The target was an AlpA family phage regulatory protein from Paracoccaceae, possibly a single domain of it: MGENPTFLNTEQVLKIIGIDFNTLWRWRKAGTFPTPIRISRKTLRWREDEILAWMESHRVQEGAAR

The starting design was an antibody Fv: VH: EVQLQQSGAELVRPGASVKLSCTASGFTITFHYMHWVKQRPEQGLEWIGRISISRGKTRYAPKFQDKATITADTSSNTAYLQLSSLTSEDTAVYYCTRGLPTSVYTLEYWGQGTTLTVSS VL: DIQMTQTTSSLSASLGDRVTISCRASQDIINSLNWYQQKPDGTVKLLIYYASRLQSGVPSRFSGSGSGTDYSLTISNLEQEDIATYFCQQSFFSHLTFGGGTKLEIK

Folding the sequences together gives this model.
Amino acid sequence: MGENPTFLNTEQVLKIIGIDFNTLWRWRKAGTFPTPIRISRKTLRWREDEILAWMESHRVQEGAAR
Amino acid sequence: EVQLQQSGAELVRPGASVKLSCTASGFTITFHYMHWVKQRPEQGLEWIGRISISRGKTRYAPKFQDKATITADTSSNTAYLQLSSLTSEDTAVYYCTRGLPTSVYTLEYWGQGTTLTVSS
Amino acid sequence: DIQMTQTTSSLSASLGDRVTISCRASQDIINSLNWYQQKPDGTVKLLIYYASRLQSGVPSRFSGSGSGTDYSLTISNLEQEDIATYFCQQSFFSHLTFGGGTKLEIK
């Protein structure tokens, strides 16, 4: 079984990405950030592997534009 | 614009190995999750596994752990699926797919499929 | 493993109809449910992800709904080009699984 995803809460996501809540909210509204899973009305979770993959997809290559 | 071009049909003998390819255009596979999916008429769609090329990590469905090897070559922008010890159960169409950047286990783009026939 | 069940294997409808295709997960997948269209020539396209989000370029006559273990794909105003097999797929667990498919035909 040990293949269940690891989930992050909002605070953990903000720390990993290094942004504030308002920036995260804008990215979510724009549809350019990983989609959270809503566990309950007040509880959001993100898959850790999707957060890490999203970060890798924004890695800057020296001398190239993305 | 985004395209996944898969290698041509294969006819192989039982016990052999085969390596299927999937060449991407319109994006760089390095920063994406690339998946492989098997389709047989009576068995439907089965996820084989995926590679995160930038992280150098692969993951397989348990059924394919000893059957499949997923690799990539960033210089040719190509992902590969190697299948070993082929049997008639491996006769299928194989698709490569790219995960959606914001939901990497959502299969956004699909190649045209490669038909593999295992016959004596 | 999560079993995804599409109990209707084939379905016939008339042009202009509203068609609903059902998909059931063996446990809660918390809206982590995708829908795919496979045309007769084998071409596969993503239609819906996260249960109800329409993929870019997909006609608005396609919609998804559901939660928990029960999900549906609805096609309003059925068109000839909608002849295809429709698959659901859970993306909650990292061992992805697909429903058996529902083949849609126009009568």

The site took in a helical face of the target from Asp49 to Ser57, a short strand from Ile37 to Ile39, and loops that included the N-terminus through Phe7, the stretch around Thr35, Arg47 and Gln61. VH and VL are each numbered sequentially. Nothing was measured in a laboratory, so every structure and every effect described here is a computed prediction. The starting Fv, which served as the first working design, could not be placed on the target with confidence.

In round 1, VH Phe31Gln + VL Ser32Phe + VL Ser91Asp was predicted to bind worse than the start. These edits changed CDR-H1, CDR-L1 and CDR-L3 at once. With no reliable placement before or after, there were no contacts to explain the decline, and the edits were dropped.

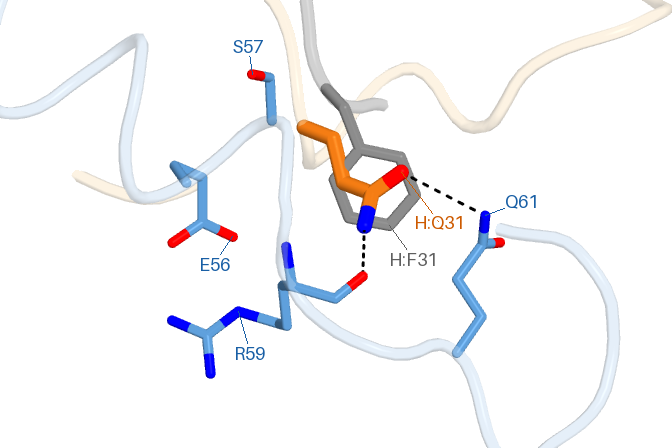
VH Phe31Gln near the target's Glu56, Ser57, Arg59 and Gln61, with the old side chain in gray, the new one in orange and target residues in blue. Each close-up shows one of several predicted models, with close polar atoms joined by dashes; a bond that most other predictions lack is treated as absent in the text.

Round 2 made VL Ile30Phe in CDR-L1, and predicted affinity rose. The Fv now settled into a defined position, with the new ring against Ile37 and Ile39 on the target's strand. A broad aromatic side chain plausibly covered this hydrophobic patch better than isoleucine could. The edit entered the working design.

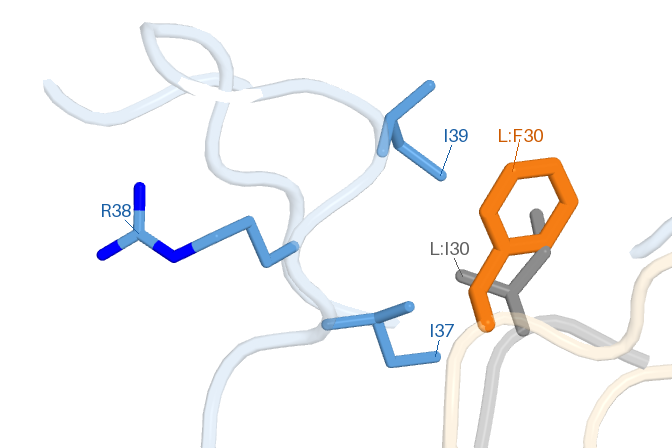
VL Ile30Phe with the target's Ile37, Arg38 and Ile39.

VH Tyr105Val, in round 3, was predicted to be deleterious. This CDR-H3 tyrosine had rested against the target's Arg47 and hydrogen-bonded to its Asp49. Valine has neither the reach nor the hydroxyl to do the same, which may be why the placement became uncertain again. Tyrosine stayed.

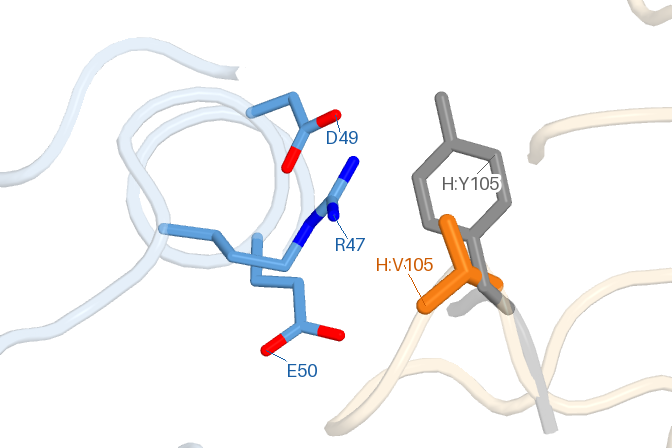
VH Tyr105Val with the target's Arg47, Asp49 and Glu50.

Round 4 combined VH Thr102Phe + VH Tyr105Lys + VL Ser32Asp, and predicted affinity fell sharply. In CDR-H3, Thr102 had lain against the target's Phe33 and Pro34 and shared a main-chain hydrogen bond with its Thr35, while VL Ser32 had only grazed Ile37. The variant had no dependable placement. Crowding at VH 102, removal of the tyrosine and a charge beside the hydrophobic strand were all possible causes, and none of the edits was kept.

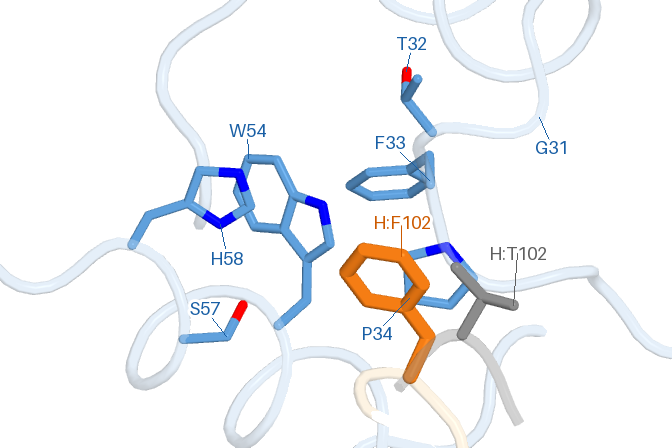
VH Thr102Phe with the target's Gly31 to Pro34, Trp54, Ser57 and His58.

In round 5, the CDR-H3 edits VH Ser103Met + VH Val104Ile + VH Tyr105Gly were predicted to be neutral. Serine had just brushed the target's Glu50, whereas methionine lay against Thr35. Isoleucine kept valine's contact and backbone hydrogen bond with Glu50 and also reached Asp49. Glycine made no lasting contact, but VH Arg50 formed a salt bridge with Asp49, at the price of approaching the target's Arg47. The tyrosine was therefore not indispensable, perhaps because the new contacts offset its loss. The working design was unchanged.

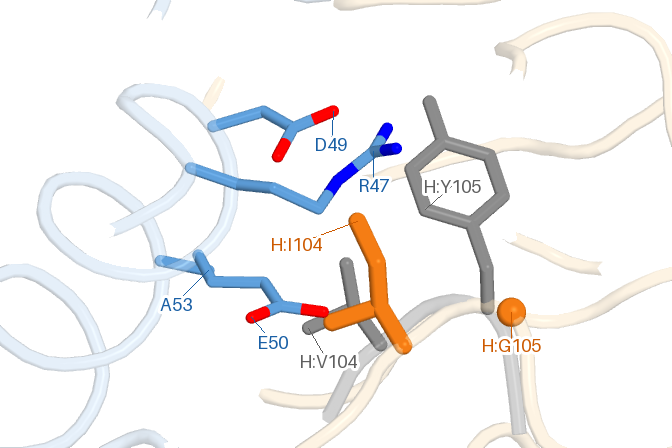
VH Val104Ile and VH Tyr105Gly with the target's Arg47, Asp49, Glu50 and Ala53.

Round 6 brought VH Tyr33Phe in CDR-H1, which was predicted to bind better. Tyrosine had touched the target's Ala53, and phenylalanine touched both Ala53 and Asp49. In CDR-H2, VH Arg50 gained a salt bridge to Asp49 and VH Arg55 came against Ala53. Removing the hydroxyl may have let this part of VH sit closer to the helix. The edit was carried forward.

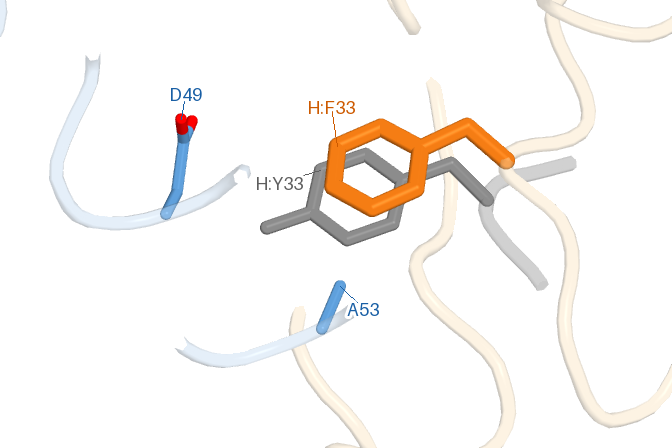
VH Tyr33Phe with the target's Asp49 and Ala53.

With VH Thr28Val in round 7, predicted affinity held level. This CDR-H1 threonine had made only glancing contact with the target's terminal Arg66, and valine had no persistent partner. The position seemed too peripheral for its hydroxyl to matter, and threonine remained.

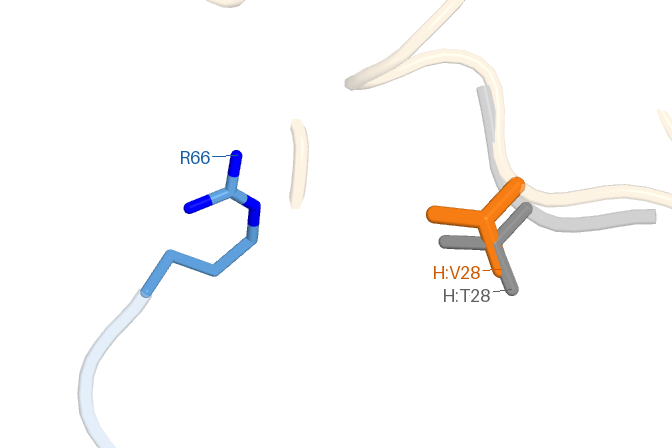
VH Thr28Val with the target's Arg66.

Round 8 tried VH Ser103Asp, and predicted affinity fell. Aspartate hydrogen-bonded to the target's Thr35, as did VL Arg53, but it put a negative charge close to Glu50, which serine had only skimmed. VH Arg55 also lost contact with Ala53. Since uncharged methionine had been tolerated here alongside other edits, repulsion was a likelier cause than size. The edit was discarded.

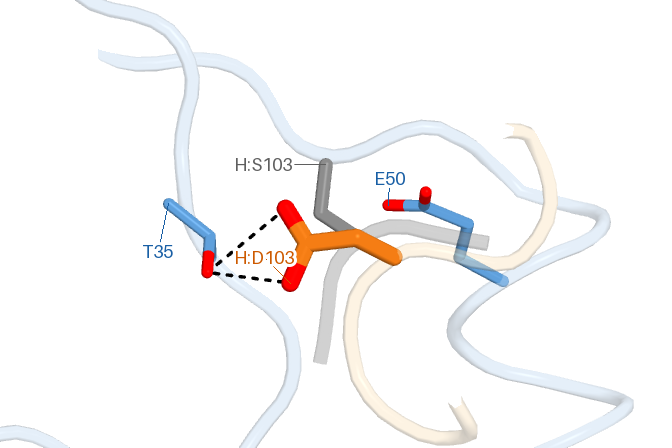
VH Ser103Asp with the target's Thr35 and Glu50.

In round 9, VH Phe33Asn + VH Ser54Asn + VH Arg55Lys was predicted to be strongly deleterious. All of the original residues had met the target's helix: Phe33 at Asp49 and Ala53, Ser54 at Glu56, and Arg55 at Leu52 and Ala53. The variant could no longer be positioned reliably. Trading the ring for a small polar amide was a plausible cause, though this round could not separate the edits. All were rejected.

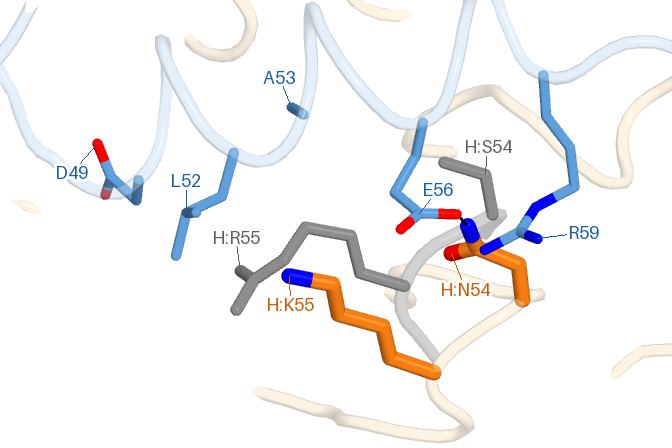
VH Arg55Lys and VH Ser54Asn with the target's Asp49, Leu52, Ala53, Glu56 and Arg59.

VH Ser54His, the CDR-H2 edit of round 10, was predicted to bind worse. Histidine kept serine's contact with the target's Glu56 and added a hydrogen bond to it, but neighbouring VH Arg55 came away from Ala53. The bulkier ring may have shifted the loop enough to outweigh the new bond. Serine was retained.

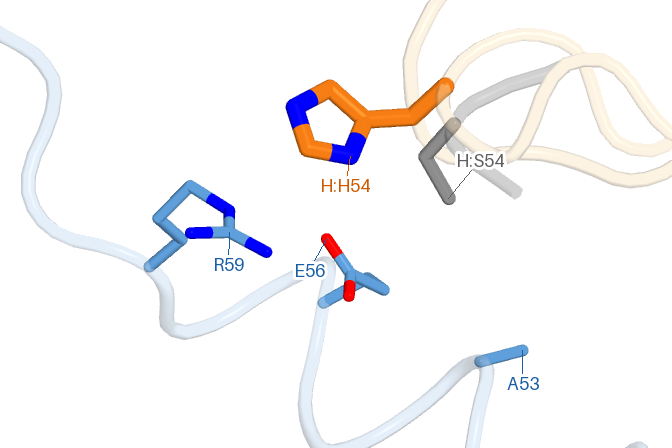
VH Ser54His with the target's Ala53, Glu56 and Arg59.

Round 11 made VL Ser94Asn in CDR-L3, and it was predicted to be beneficial. Serine had only lightly touched the target's Glu3, Pro5 and Arg47. Asparagine fitted against Glu3 and Pro5, formed a main-chain hydrogen bond with Glu3, and hydrogen-bonded to Arg47 and the backbone of Asn4. Its longer amide, able both to donate and to accept, appeared to tie the N-terminal loop to the rest of the site. Meanwhile VH Arg59 moved its salt bridge from Glu3 to Asp49, coming near the like charge of Arg47, and VL Ser91 lost its backbone bond to Arg47. Asn94 joined the working design.

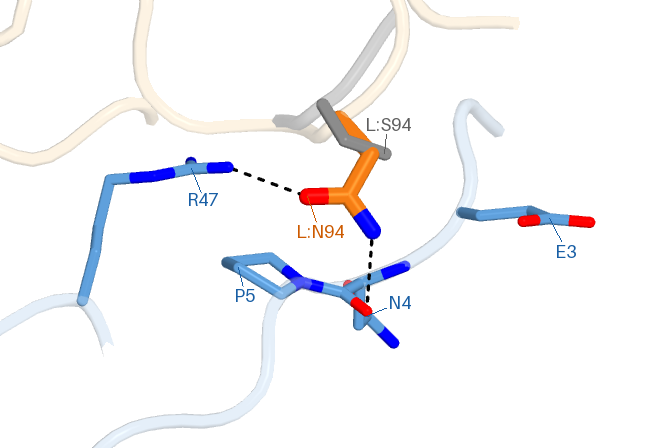
VL Ser94Asn with the target's Glu3, Asn4, Pro5 and Arg47.

In round 12, VH Thr30Arg in CDR-H1 left predicted affinity about the same. Threonine had no steady partner, and arginine only just reached the target's Gln61, while VH Phe31 lost contact with Glu56. The extra length apparently bought little, and the edit was set aside.

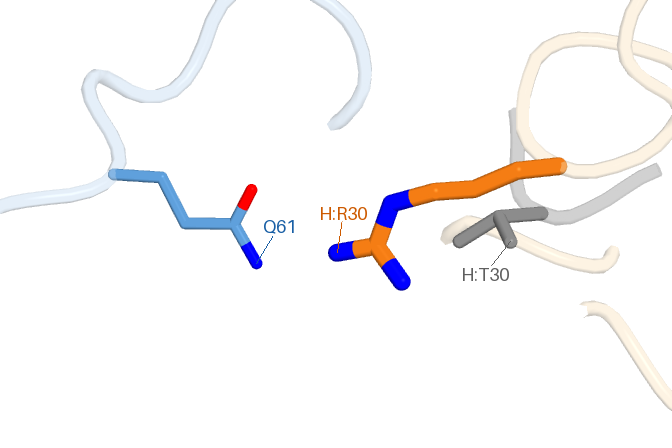
VH Thr30Arg with the target's Gln61.

Round 13 tested VH Ser54Asn alone, and it was predicted to be neutral. Asparagine stayed against the target's Glu56 and added a hydrogen bond to the backbone of Ala53, while VH Phe31 again parted from Glu56. The position thus accepted a small amide more readily than histidine, which suggested that the large loss in round 9 owed more to the other edits. The working design kept serine.

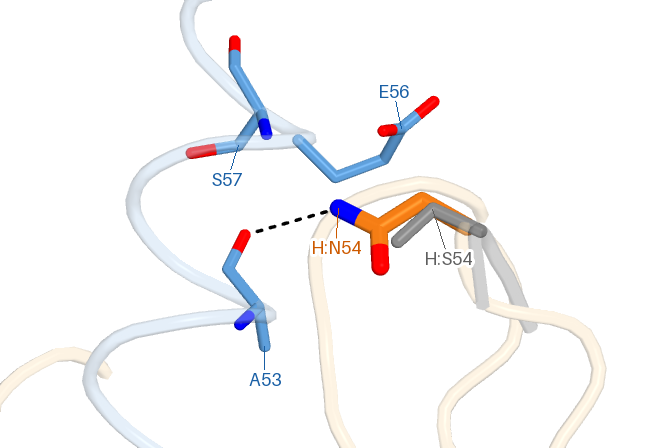
VH Ser54Asn with the target's Ala53, Glu56 and Ser57.

VH Arg55Leu followed in round 14 and was predicted to bind about as well as the working design. Leucine covered the target's Leu52 and Ala53 just as arginine had, and VL Asp1 and VL His95 picked up contacts with the target's Met1. Arginine seemed to contribute through its aliphatic stem more than its charge. Leucine was not adopted.

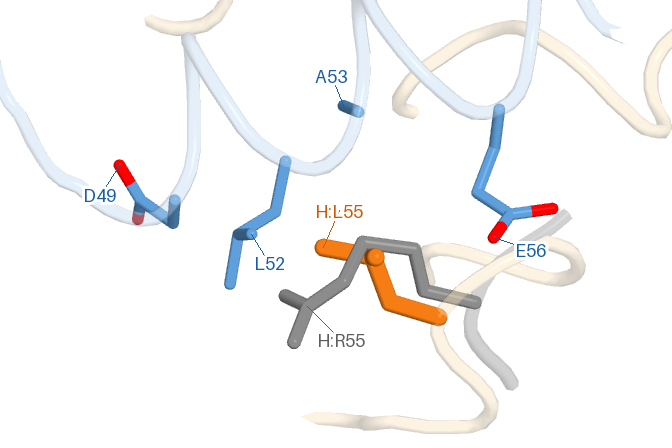
VH Arg55Leu with the target's Asp49, Leu52, Ala53 and Glu56.

For VH Phe31Arg, in round 15, the predicted effect was neutral. Phenylalanine had spanned the target's Glu56, Ser57 and Gln61. Arginine touched only Ser57 but hydrogen-bonded to its backbone, and VH Ser54 gained a bond to the backbone of Ala53. Polar contacts apparently made up for the lost ring, and the edit was not taken up.

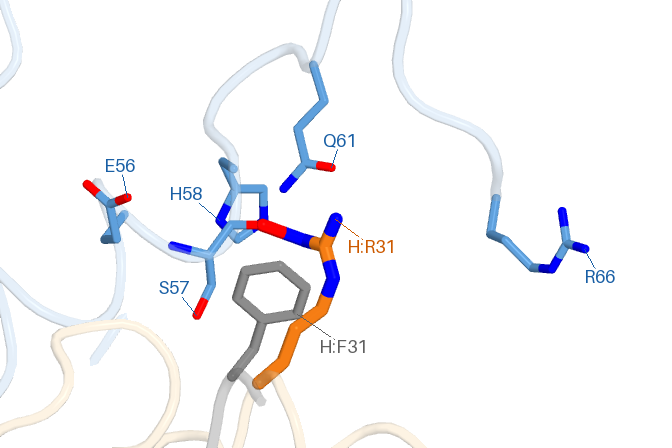
VH Phe31Arg with the target's Glu56, Ser57, His58, Gln61 and Arg66.

Round 16 combined VH Thr30Arg + VH Phe31Asn + VH Val104Tyr, and predicted affinity rose. Arg30 now lay along the target's Gln61 and hydrogen-bonded to the backbone of Glu56, while Asn31 kept only the Ser57 contact. Tyr104 preserved valine's interactions with Glu50 and extended to Ala53. VH Ser54 also bonded to the backbone of Ala53, and VH Arg55 reached Glu56. The smaller residue at VH 31 may have made room for the arginine, or the tyrosine may have covered the helix better. Arg30 alone had been neutral and the others were not tested singly, so the credit belonged to the set, which became part of the working design.

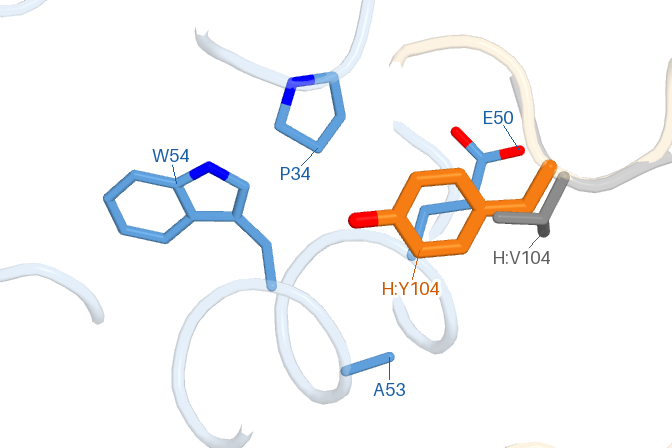
VH Val104Tyr with the target's Pro34, Glu50, Ala53 and Trp54.

In round 17, VH Arg30Lys made no real difference to predicted affinity. Lysine lacked arginine's bond to the backbone of the target's Glu56 and only grazed Gln61, which suggested that those contacts carried little weight. Arginine stayed.

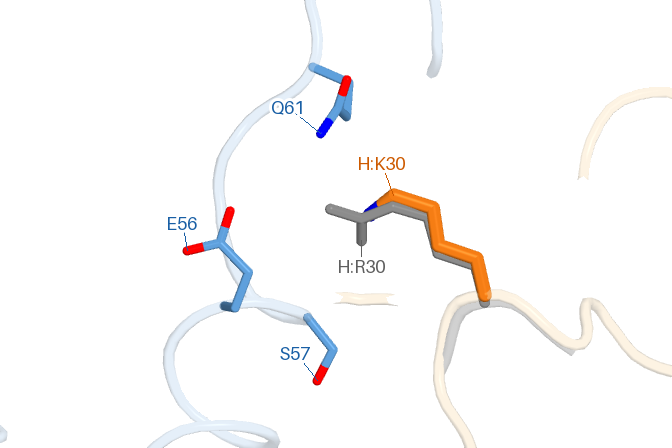
VH Arg30Lys with the target's Glu56, Ser57 and Gln61.

The best design overall came from round 16 and carried VH Thr30Arg + VH Phe31Asn + VH Tyr33Phe + VH Val104Tyr + VL Ile30Phe + VL Ser94Asn. It had a confidently modelled interface and was predicted to bind far better than the start: VH: EVQLQQSGAELVRPGASVKLSCTASGFTIRNHFMHWVKQRPEQGLEWIGRISISRGKTRYAPKFQDKATITADTSSNTAYLQLSSLTSEDTAVYYCTRGLPTSYYTLEYWGQGTTLTVSS VL: DIQMTQTTSSLSASLGDRVTISCRASQDIFNSLNWYQQKPDGTVKLLIYYASRLQSGVPSRFSGSGSGTDYSLTISNLEQEDIATYFCQQSFFNHLTFGGGTKLEIK

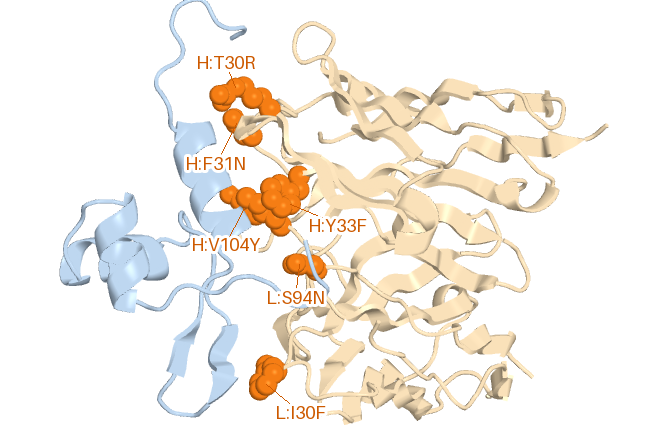
The whole final complex, with the target in pale blue, the Fv in pale orange and side chains that differ from the start as orange spheres.

For this target, the predictions favored aromatic cover on the hydrophobic strand, where VL Phe30 ended against Ile39 and VL Phe92 against Phe7, Ile37 and Ile39. At the N-terminal loop they favored an amide at VL 94, bonding to the target's backbone and to Arg47. On the helix they favored phenylalanine at VH 33 over Asp49 and Ala53, a small polar residue at VH 54, and aliphatic bulk at VH 55 against Leu52. The target's Asp49 was met by salt bridges from VH Arg50 and VH Arg59 and a hydrogen bond from VH Tyr105. CDR-H3 also held Thr35 and Glu50 through the backbones of VH Thr102 and VH Tyr104.

The predictions disfavored an acid at VH 103 beside Glu50, histidine at VH 54, and shrinking VH Tyr105 without compensating contacts. Replacing VH Thr102 or giving up the ring at VH 33 looked risky, though each was tried only in combination. Single edits at VH 28, 30 and 31 changed little, and the predicted gain involving that edge came only when VH 30, 31 and 104 changed together.